# Antibody recognition of a MoaD/ThiS family protein

A single histidine stands out among the mostly hydrophobic strand residues of the site studied here, on a MoaD/ThiS family protein from the Terrabacteria group. An antibody Fv directed at this site was varied step by step, and each variant was compared with the best design up to that point, called the parent sequence. All structures and effects were computed, and none was measured in the laboratory.

Target sequence: MLVNVKLFATLTRYKSGIKAGNSFEMNLPDTATAKEIIDILQIPDEEIHIVFVNNVIQAPSGKLQAGDVVGIFPPVGGG

Starting Fv: VH: EVQLVQSGAEVKKPGESLKISCKGSGYTFTEYLIGWVRQMPGKGLEWMGIIFIDESAYRYSPSFQGQVTISADKSISTAYLQWSSLKASDTAMYYCARTTISGRYMYFIIWGQGTMVTVSS VL: DIQMTQSPSTLSASVGDRVTITCRASQSIGDNLAWYQQRPGKAPKLLIYKASTLQSGVPSRFSGSGSGTEFTLTISSLQPDDFATYYCQHYDYDPVVWTFGQGTKVEIK

Backbone model:
């Protein structure tokens, strides 16, 4: 299935040639979750803070569907 | 100075609509989430939902899903909480709060002053 | 669903007393816990995050401890400004939710 992926902030370094907030397509297994995206892009787990799908914030373990827009946002700011 | 400033107190009747606001200043709010928290009179804190302002990505607490609408306008640094039809049980103090992020932890570090909403016949 | 239960619900204390408030999670939550103070008529204020890390600007008389299912907030010597209600809060990553304890009111004796 095809999904659209958006990487934000420092995560753009895990996909060459994109700018923050710009989408790119990924072809994934029909059973995929955002974890497959994270694994394929080799994003360390500690750099994942927020996953959202079609503007809904959800756990990375949530099942994806074809045509989904998946955003991934890292930890930013401090305490 | 980092601040969240909420709209003023509201007195409403059941069935009326309402939209209250939370305006942020002094920080880059495209990198943070705003949460909404209800406190009924004499009661504790209840998380209602959050919104990521930049993308208007949201999450509702199951208890509040379908009861309210959370939205934002990033051009004016403002988050909103909205009811299409108020009930007397919506009488409460409503806070907005900005998260802080420490690793994978999200806590409410900056709070608005609160908006008192009173719904009575 | 993870429930957060605080004890006691209300406690009476005098200025200078050592105060301990407990928060119990229904399942292990590691150190994923925060403490807030709410003075009457005021918005909540973050005191402690990550179970034991003091938020910037919070007096050192406040401390947090615990992990797993049992957590404590300690005020080593109670001050007049510390008469307030205290809430523990858990954030969960899967599902994405924030859960507050029911609160502990600290009253003047």
């Amino acid at each position: 299935m095809l999904v659209n992926v958006k990487l934000f902030a420092t995560l753009t370094r895990y996909k060459s040639g994109i700018k923050a907030g710009n989408s790119f397509e990924m072809n994934l297994p029909d059973t995929a979750t955002a974890k497959e995206i994270i694994d394929i892009l080799q994003i360390p787990d500690e750099e994942i803070h927020i996953v959202f799908v079609n503007n809904v914030i959800q756990a990375p373990s949530g099942k994806l569907q074809a045509g989904d827009v998946v955003g991934i946002f890292p930890p930013v700011g401090g305490g | 100075e980092v601040q969240l400033v909420q709209s003023g107190a509201e007195v409403k009747k059941p069935g009326e609509s309402l939209k209250i606001s939370c305006k942020g200043s002094g920080y880059t709010f495209t990198e943070y989430l705003i949460g909404w928290v209800r406190q009924m009179p004499g009661k504790g804190l209840e998380w209602m939902g959050i919104i990521f302002i930049d993308e208007s990505a949201y999450r509702y607490s199951p208890s509040f899903q379908g009861q309210v609408t959370i939205s934002a306008d990033k051009s004016i640094s403002t988050a909103y909480l909205q009811w299409s039809s108020l009930k007397a049980s919506d009488t409460a103090m409503y806070y907005c709060a900005r998260t802080t992020i420490s690793g994978r932890y999200m806590y409410f570090i900056i709070w608005g002053q609160g908006t008192m909403v009173t719904v009575s016949s | 669903d993870i429930q957060m239960t605080q004890s006691p619900s209300t406690l009476s204390a005098s200025v200078g007393d050592r105060v301990t408030i407990t928060c119990r999670a229904s399942q292990s939550i590691g150190d994923n816990l925060a403490w807030y103070q709410q003075r009457p008529g005021k918005a909540p204020k973050l005191l402690i995050y990550k179970a034991s890390t003091l938020q910037s600007g919070v007096p050192s008389r406040f401390s947090g401890s615990g992990s797993g299912t049992e957590f404590t907030l300690t005020i080593s010597s109670l001050q007049p400004d510390d008469f307030a209600t205290y809430y523990c809060q858990h954030y969960d990553y899967d599902p994405v939710v924030w859960t507050f304890g029911q609160g502990t009111k600290v009253e003047i004796k």

Binder residues are marked HC (heavy chain) or LC (light chain) and numbered sequentially along each chain, without an antibody numbering scheme.

In the starting model, CDR-H2 lay against target residues 55 to 57, with HC Tyr58 and HC Arg59 hydrogen bonding to their backbone. HC Phe52, Glu55 and Ala57 covered the target's Phe8, Phe52 and Phe73, while HC Leu33 met target Ile50 and HC Met106 met the histidine, His49. CDR-L3 rested on target residues 58 to 61.

## The CDR-H2 and CDR-H3 surfaces

The first variant, HC D54E + E55W + Y58F, ranked about the same as the starting design, which remained the parent sequence. HC Trp55 gave up the glutamate's salt bridge to target Lys6 but still lay against target Phe8 and Phe52. HC Phe58 reproduced the tyrosine's contacts, suggesting that the hydroxyl was dispensable, and HC position 54 only grazed the target in either form.

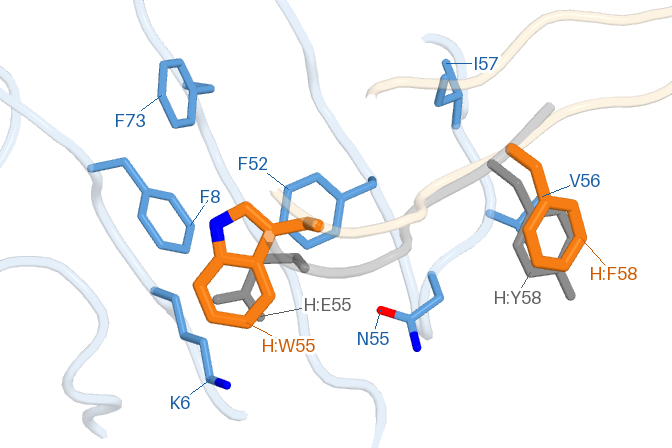
HC E55W + Y58F near target Lys6, Phe8, Phe52, Asn55 and Val56, with old side chains in gray, new ones in orange and target residues in blue. Each close-up shows one of several predicted models, with close polar atoms joined by dashes; the discussion ignores those that don't recur across predictions.

With HC F29S + I101Q + G103R, predicted affinity increased. Both CDR-H3 positions had previously only brushed the target. HC Gln101 now made a backbone hydrogen bond to target His49 and leaned on Val76, while HC Arg103 formed a salt bridge with target Asp45, lay against Ile48 and hydrogen bonded to its backbone. HC position 29 made no lasting contact before or after. The new polar contacts plausibly outweighed the loss of the HC Glu55 salt bridge and of HC Arg59 packing against target Ile57. All three substitutions were carried forward.

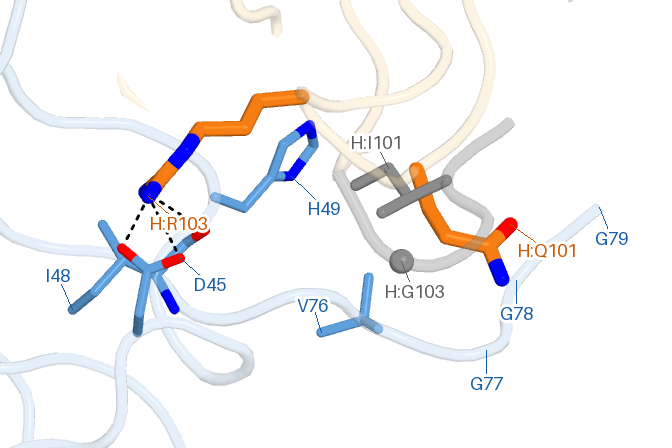
HC I101Q + G103R beside target Asp45, Ile48, His49 and Val76.

HC F52I ranked far worse than this new parent sequence. The isoleucine kept the phenylalanine's contacts with target Ile50 and Phe73 and even added Phe52 and Ile57, although LC Asp94 lost target Pro60. Touching more residues was evidently no advantage, perhaps because a flat ring fitted this aromatic patch more closely than a branched side chain.

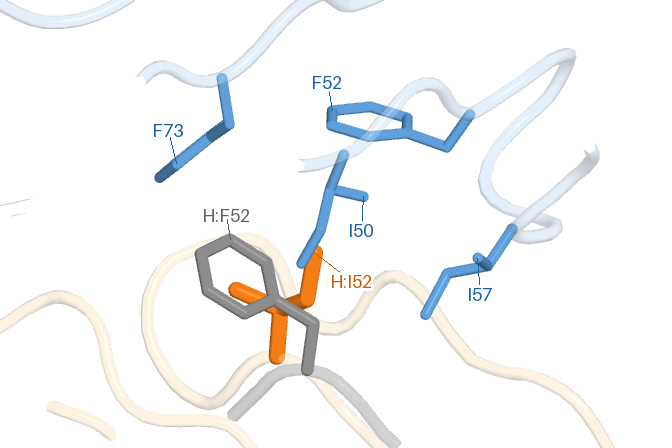
HC F52I among target Ile50, Phe52, Ile57 and Phe73.

Predicted affinity was lower for HC Y58K. The backbone hydrogen bonds to target Asn55 and Ile57 survived, but lysine did not replace the ring's packing against target Asn55 and Val56, and LC Tyr93 lost its contact with target Pro60. The side chain therefore appeared to contribute beyond the main-chain pairing.

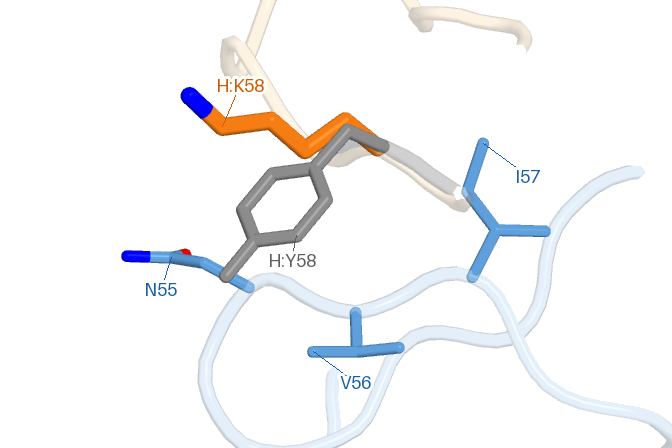
HC Y58K alongside target Asn55, Val56 and Ile57.

HC Y27D + I50R + R103N was expected to be a much weaker binder, and it could not be placed reliably on the target. In the parent sequence, HC Tyr27 and Ile50 had only skimmed target Gly79 and Ile57, respectively. Neutral asparagine cannot form the salt bridge to target Asp45, and an arginine near target Ile57 may have been hard to accommodate, but these effects could not be separated.

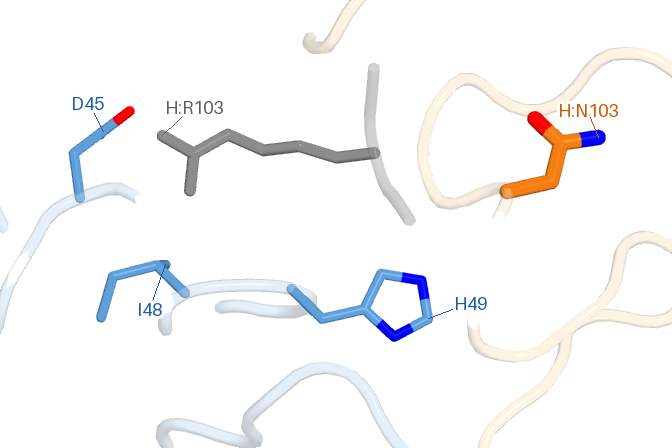
HC R103N, laid onto the earlier design's pose, with target Asp45, Ile48 and His49.

Predicted affinity decreased sharply with HC E31D + L33F + A57T, for which no dependable binding arrangement emerged. HC Glu31 had rested on target Phe73 and Val76, HC Leu33 on target Ile50, and HC Ala57 on target Phe52 and Asn55. Shortening the first side chain while enlarging the other two may have spoiled a close fit.

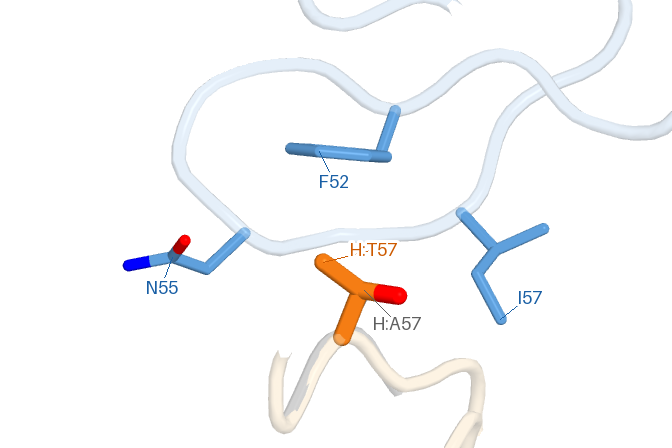
HC A57T with target Phe52, Asn55 and Ile57.

The single substitution HC R103V ranked worse. Valine found a contact with target His49 but forfeited the salt bridge to Asp45 and both interactions with Ile48. This isolated a contribution from arginine, whose length and positive charge seemed well suited to an acidic loop with accessible backbone.

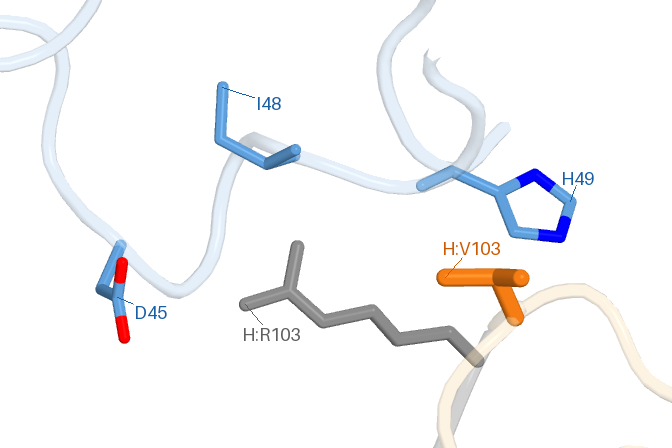
HC R103V near target Asp45, Ile48 and His49.

## The light-chain edge and neighbouring heavy-chain loops

The alanine variant HC Y32A + HC F52A + LC Y93A had a far lower predicted affinity. LC Tyr93 had lain against target Ile50 and Pro60 and hydrogen bonded to the backbone of Val51, whereas alanine only grazed target Ala59. HC Ala52 likewise lost target Ile50 and Phe73, and HC position 32 had no stable contact in either form. Removing two rings from around target Ile50 was the likely cost.

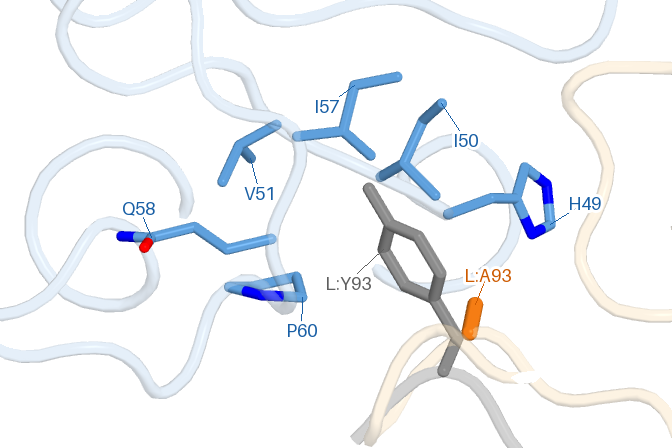
LC Y93A with target Ile50, Val51, Gln58 and Pro60.

HC A57V + HC Y58L + LC Y93R ranked far worse, and its placement was too uncertain for new contacts to be assigned. It removed the rings that had covered target Asn55, Val56, Ile50 and Pro60 and added bulk beside target Phe52, any of which could have contributed.

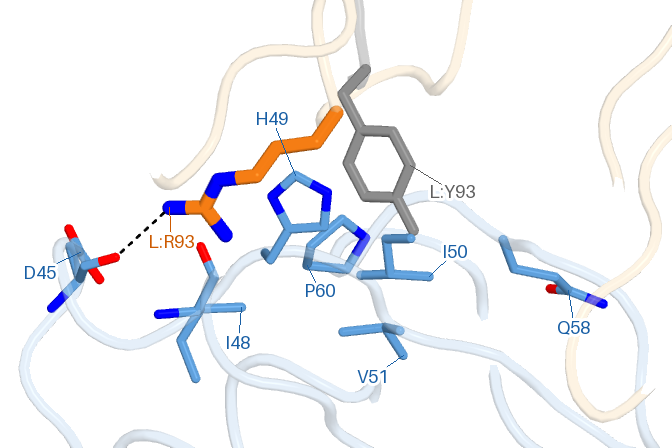
LC Y93R with target Asp45, Ile50, Val51 and Pro60.

For LC N32G, predicted affinity was higher, and this variant became the parent sequence. Neither asparagine nor glycine made a persistent target contact from this CDR-L1 position. Elsewhere, HC Arg59 regained its packing against target Ile57 and HC Gln101 settled onto target His49 and Pro75, while LC Tyr93 and Asp94 lost target Pro60. The benefit was presumably indirect, with the small, flexible glycine allowing nearby loops to adjust.

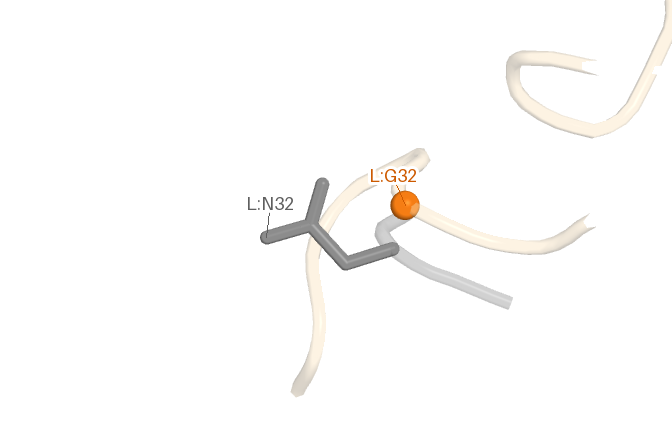
LC N32G, with no target residue close enough to be drawn.

## The hydrophobic strands and their flanking loops

HC L33D + F52L + R59I was expected to be a much weaker binder, and it sat differently on the target. HC Asp33 lost the leucine's contacts with target His49 and Ile50, and HC Leu52 retained only target Phe73. HC Ile59 touched target Phe52 and Ile57 but lacked the arginine's hydrogen bond to the Ile57 backbone. With the whole Fv repositioned, no single substitution could be blamed.

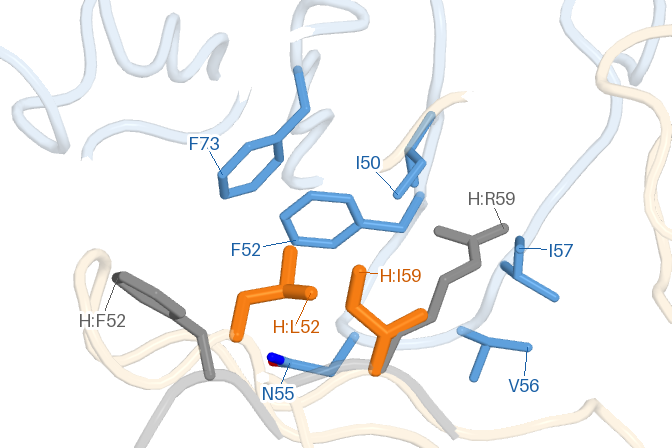
HC F52L + R59I, with the old binder laid onto the new pose, near target Ile50, Phe52, Ile57 and Phe73.

A large decrease in predicted affinity followed HC L33F + HC F52D + LC D94Y, which yielded no trustworthy model of the complex. Aspartate was probably a poor replacement for a ring surrounded by target Ile50, Phe52 and Phe73, since burying a charge is costly. The larger residues may also have disturbed the HC contact with target His49 and Ile50, or the site where LC Asp94 had touched target Ala59 and hydrogen bonded to Ser61.

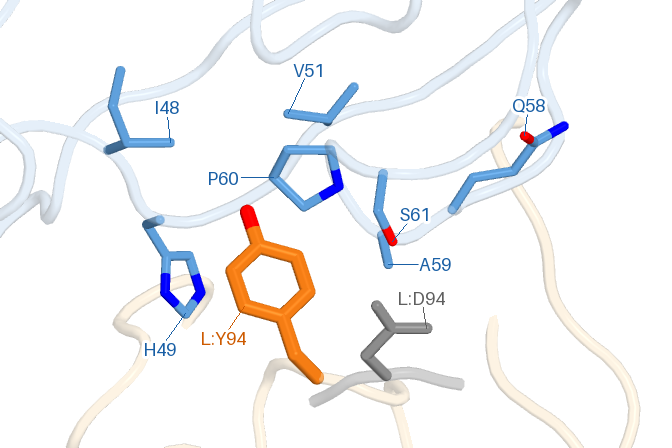
LC D94Y with target Gln58, Ala59, Pro60 and Ser61.

HC Y58V + HC Q101Y + LC D94G ranked far worse. HC Val58 kept only the backbone pairing, HC Tyr101 lost target Pro75 and the hydrogen bond to the Val76 backbone, and LC Gly94 lost the bond to target Ser61. HC Phe52 and LC Val96 also shed contacts. These scattered losses apparently outweighed a restored salt bridge from HC Glu55 to target Lys6 and a new hydrogen bond from HC Arg103 to the backbone of target Asp45.

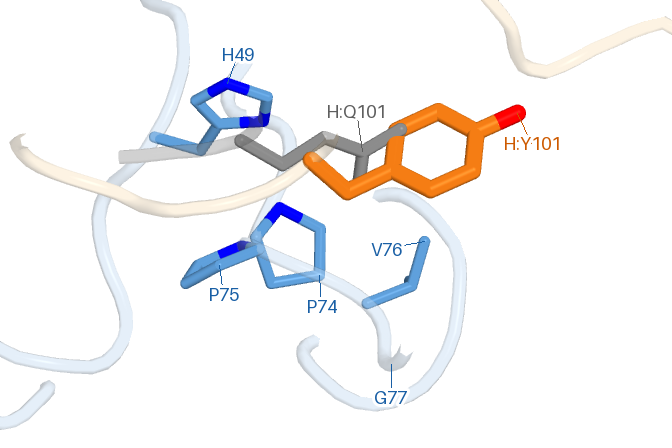
HC Q101Y beside target His49, Pro75 and Val76.

Predicted affinity was much lower for HC E31W + Y58Q + M106L. Despite its size, HC Trp31 did not keep the glutamate's contacts with target Phe73 and Val76. HC Gln58 preserved the backbone bonds without the ring's packing, HC Leu106 scarcely reached target His49, and HC Gln101 lost its hydrogen bond to target Val76. Looser packing at all three substituted positions may have added up.

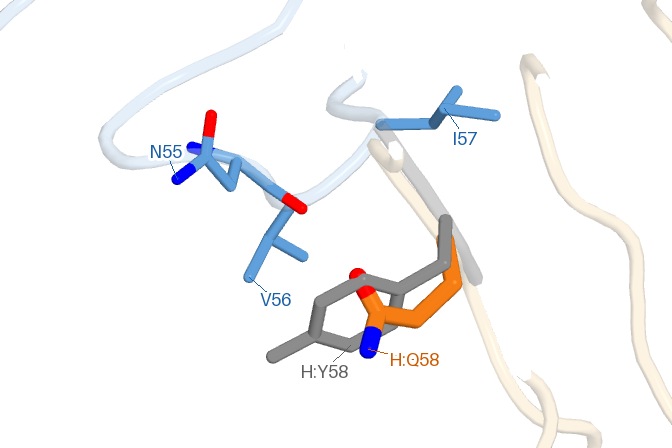
HC Y58Q alongside target Asn55, Val56 and Ile57.

HC L33E left predicted affinity essentially unchanged and was not adopted. Glutamate gave up target Ile50 but stayed against His49 and hydrogen bonded to it, with some reshuffling of CDR-H3 contacts. A polar bond to the histidine seemed to compensate for the lost hydrophobic contact.

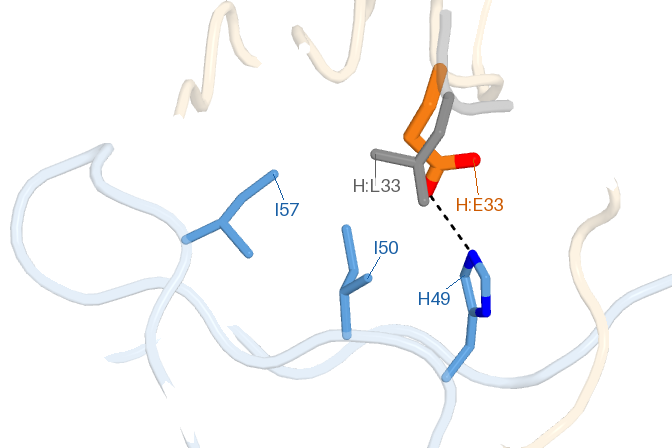
HC L33E near target His49, Ile50 and Ile57.

HC E55D ranked far worse. Aspartate retained the contacts with target Phe8 and Phe52 and gained a salt bridge to Lys6, so the contacts did not explain the result. Since tryptophan had been tolerated here in the first variant, side-chain reach may have mattered more than charge.

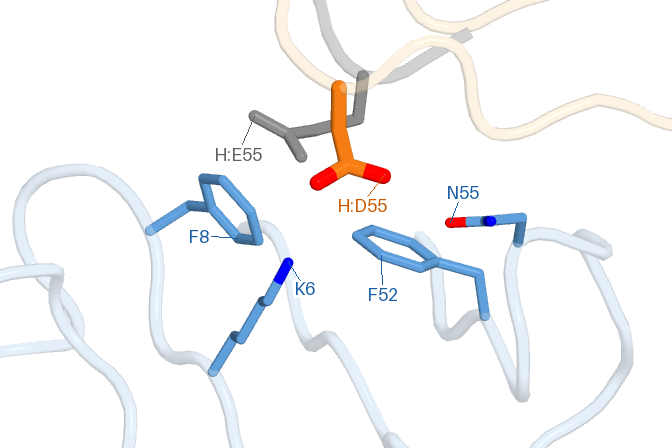
HC E55D with target Lys6, Phe8, Phe52 and Asn55.

HC E31F + R103G + I109T was expected to be a weaker binder. HC Phe31 only brushed target Val76, and HC Gly103 lost the salt bridge to target Asp45 along with packing against Ile48, His49 and Pro60. HC position 109 made no stable contact either way, while HC Gln101 switched its hydrogen bond from target Val76 to His49. The decline agreed with that of HC R103V, although the other substitutions may have shared in it.

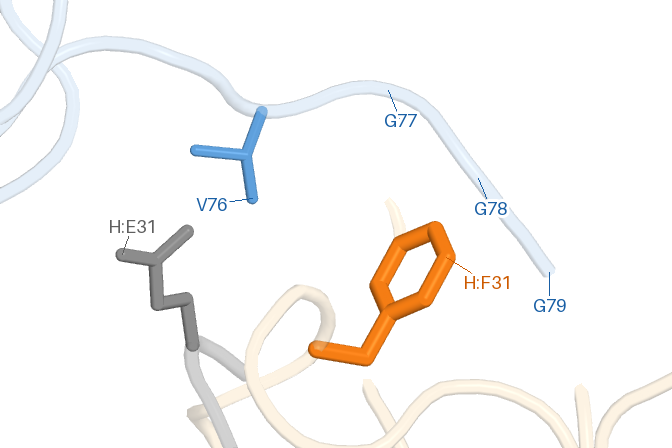
HC E31F, with the old binder laid onto the new pose, near target Val76 and Gly77 to Gly79.

## The interface as a whole

The best design carried HC F29S + I101Q + G103R together with LC N32G. It ranked far better than the starting Fv, and its interface was predicted with moderate confidence.

Final Fv: VH: EVQLVQSGAEVKKPGESLKISCKGSGYTSTEYLIGWVRQMPGKGLEWMGIIFIDESAYRYSPSFQGQVTISADKSISTAYLQWSSLKASDTAMYYCARTTQSRRYMYFIIWGQGTMVTVSS VL: DIQMTQSPSTLSASVGDRVTITCRASQSIGDGLAWYQQRPGKAPKLLIYKASTLQSGVPSRFSGSGSGTEFTLTISSLQPDDFATYYCQHYDYDPVVWTFGQGTKVEIK

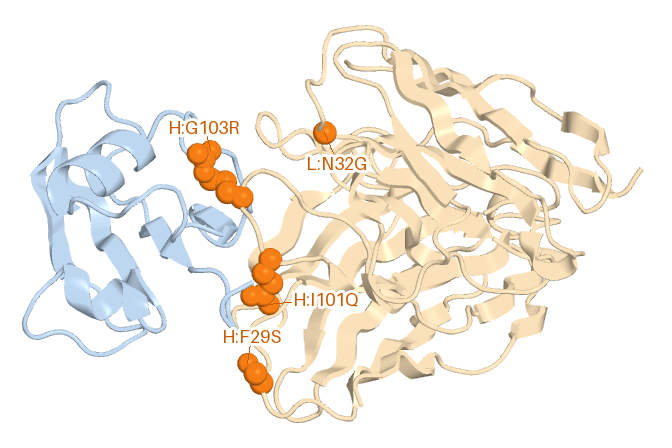
The whole final complex, with the target in pale blue, the binder in pale orange and side chains that differ from the start as orange spheres.

The predictions favored an aromatic core bordered by polar contacts. HC position 52 preferred phenylalanine over target Ile50, Phe52 and Phe73. HC position 58 did best with a ring, tyrosine or probably phenylalanine, covering target Asn55 and Val56 while the backbones paired, with HC Arg59 next to it holding target Ile57. In CDR-H3, the favored arrangement placed arginines at HC 103 and 104 against target Asp45 and gathered HC Gln101, Ser102 and Met106 around target His49, the glutamine also reaching Pro75 and Val76. LC Asp94 and Val96 covered target residues 57 to 61, and glycine was preferred to asparagine at LC 32.

The predictions argued against replacing the rings at HC 52 and 58 with aliphatic or charged residues, putting a short neutral residue at HC 103, or shortening HC Glu55 to aspartate, even for a salt bridge. HC position 33 accepted either leucine or glutamate. Keeping HC Glu31, HC Ala57 and LC Tyr93 also appeared prudent, although these were only ever changed alongside other residues.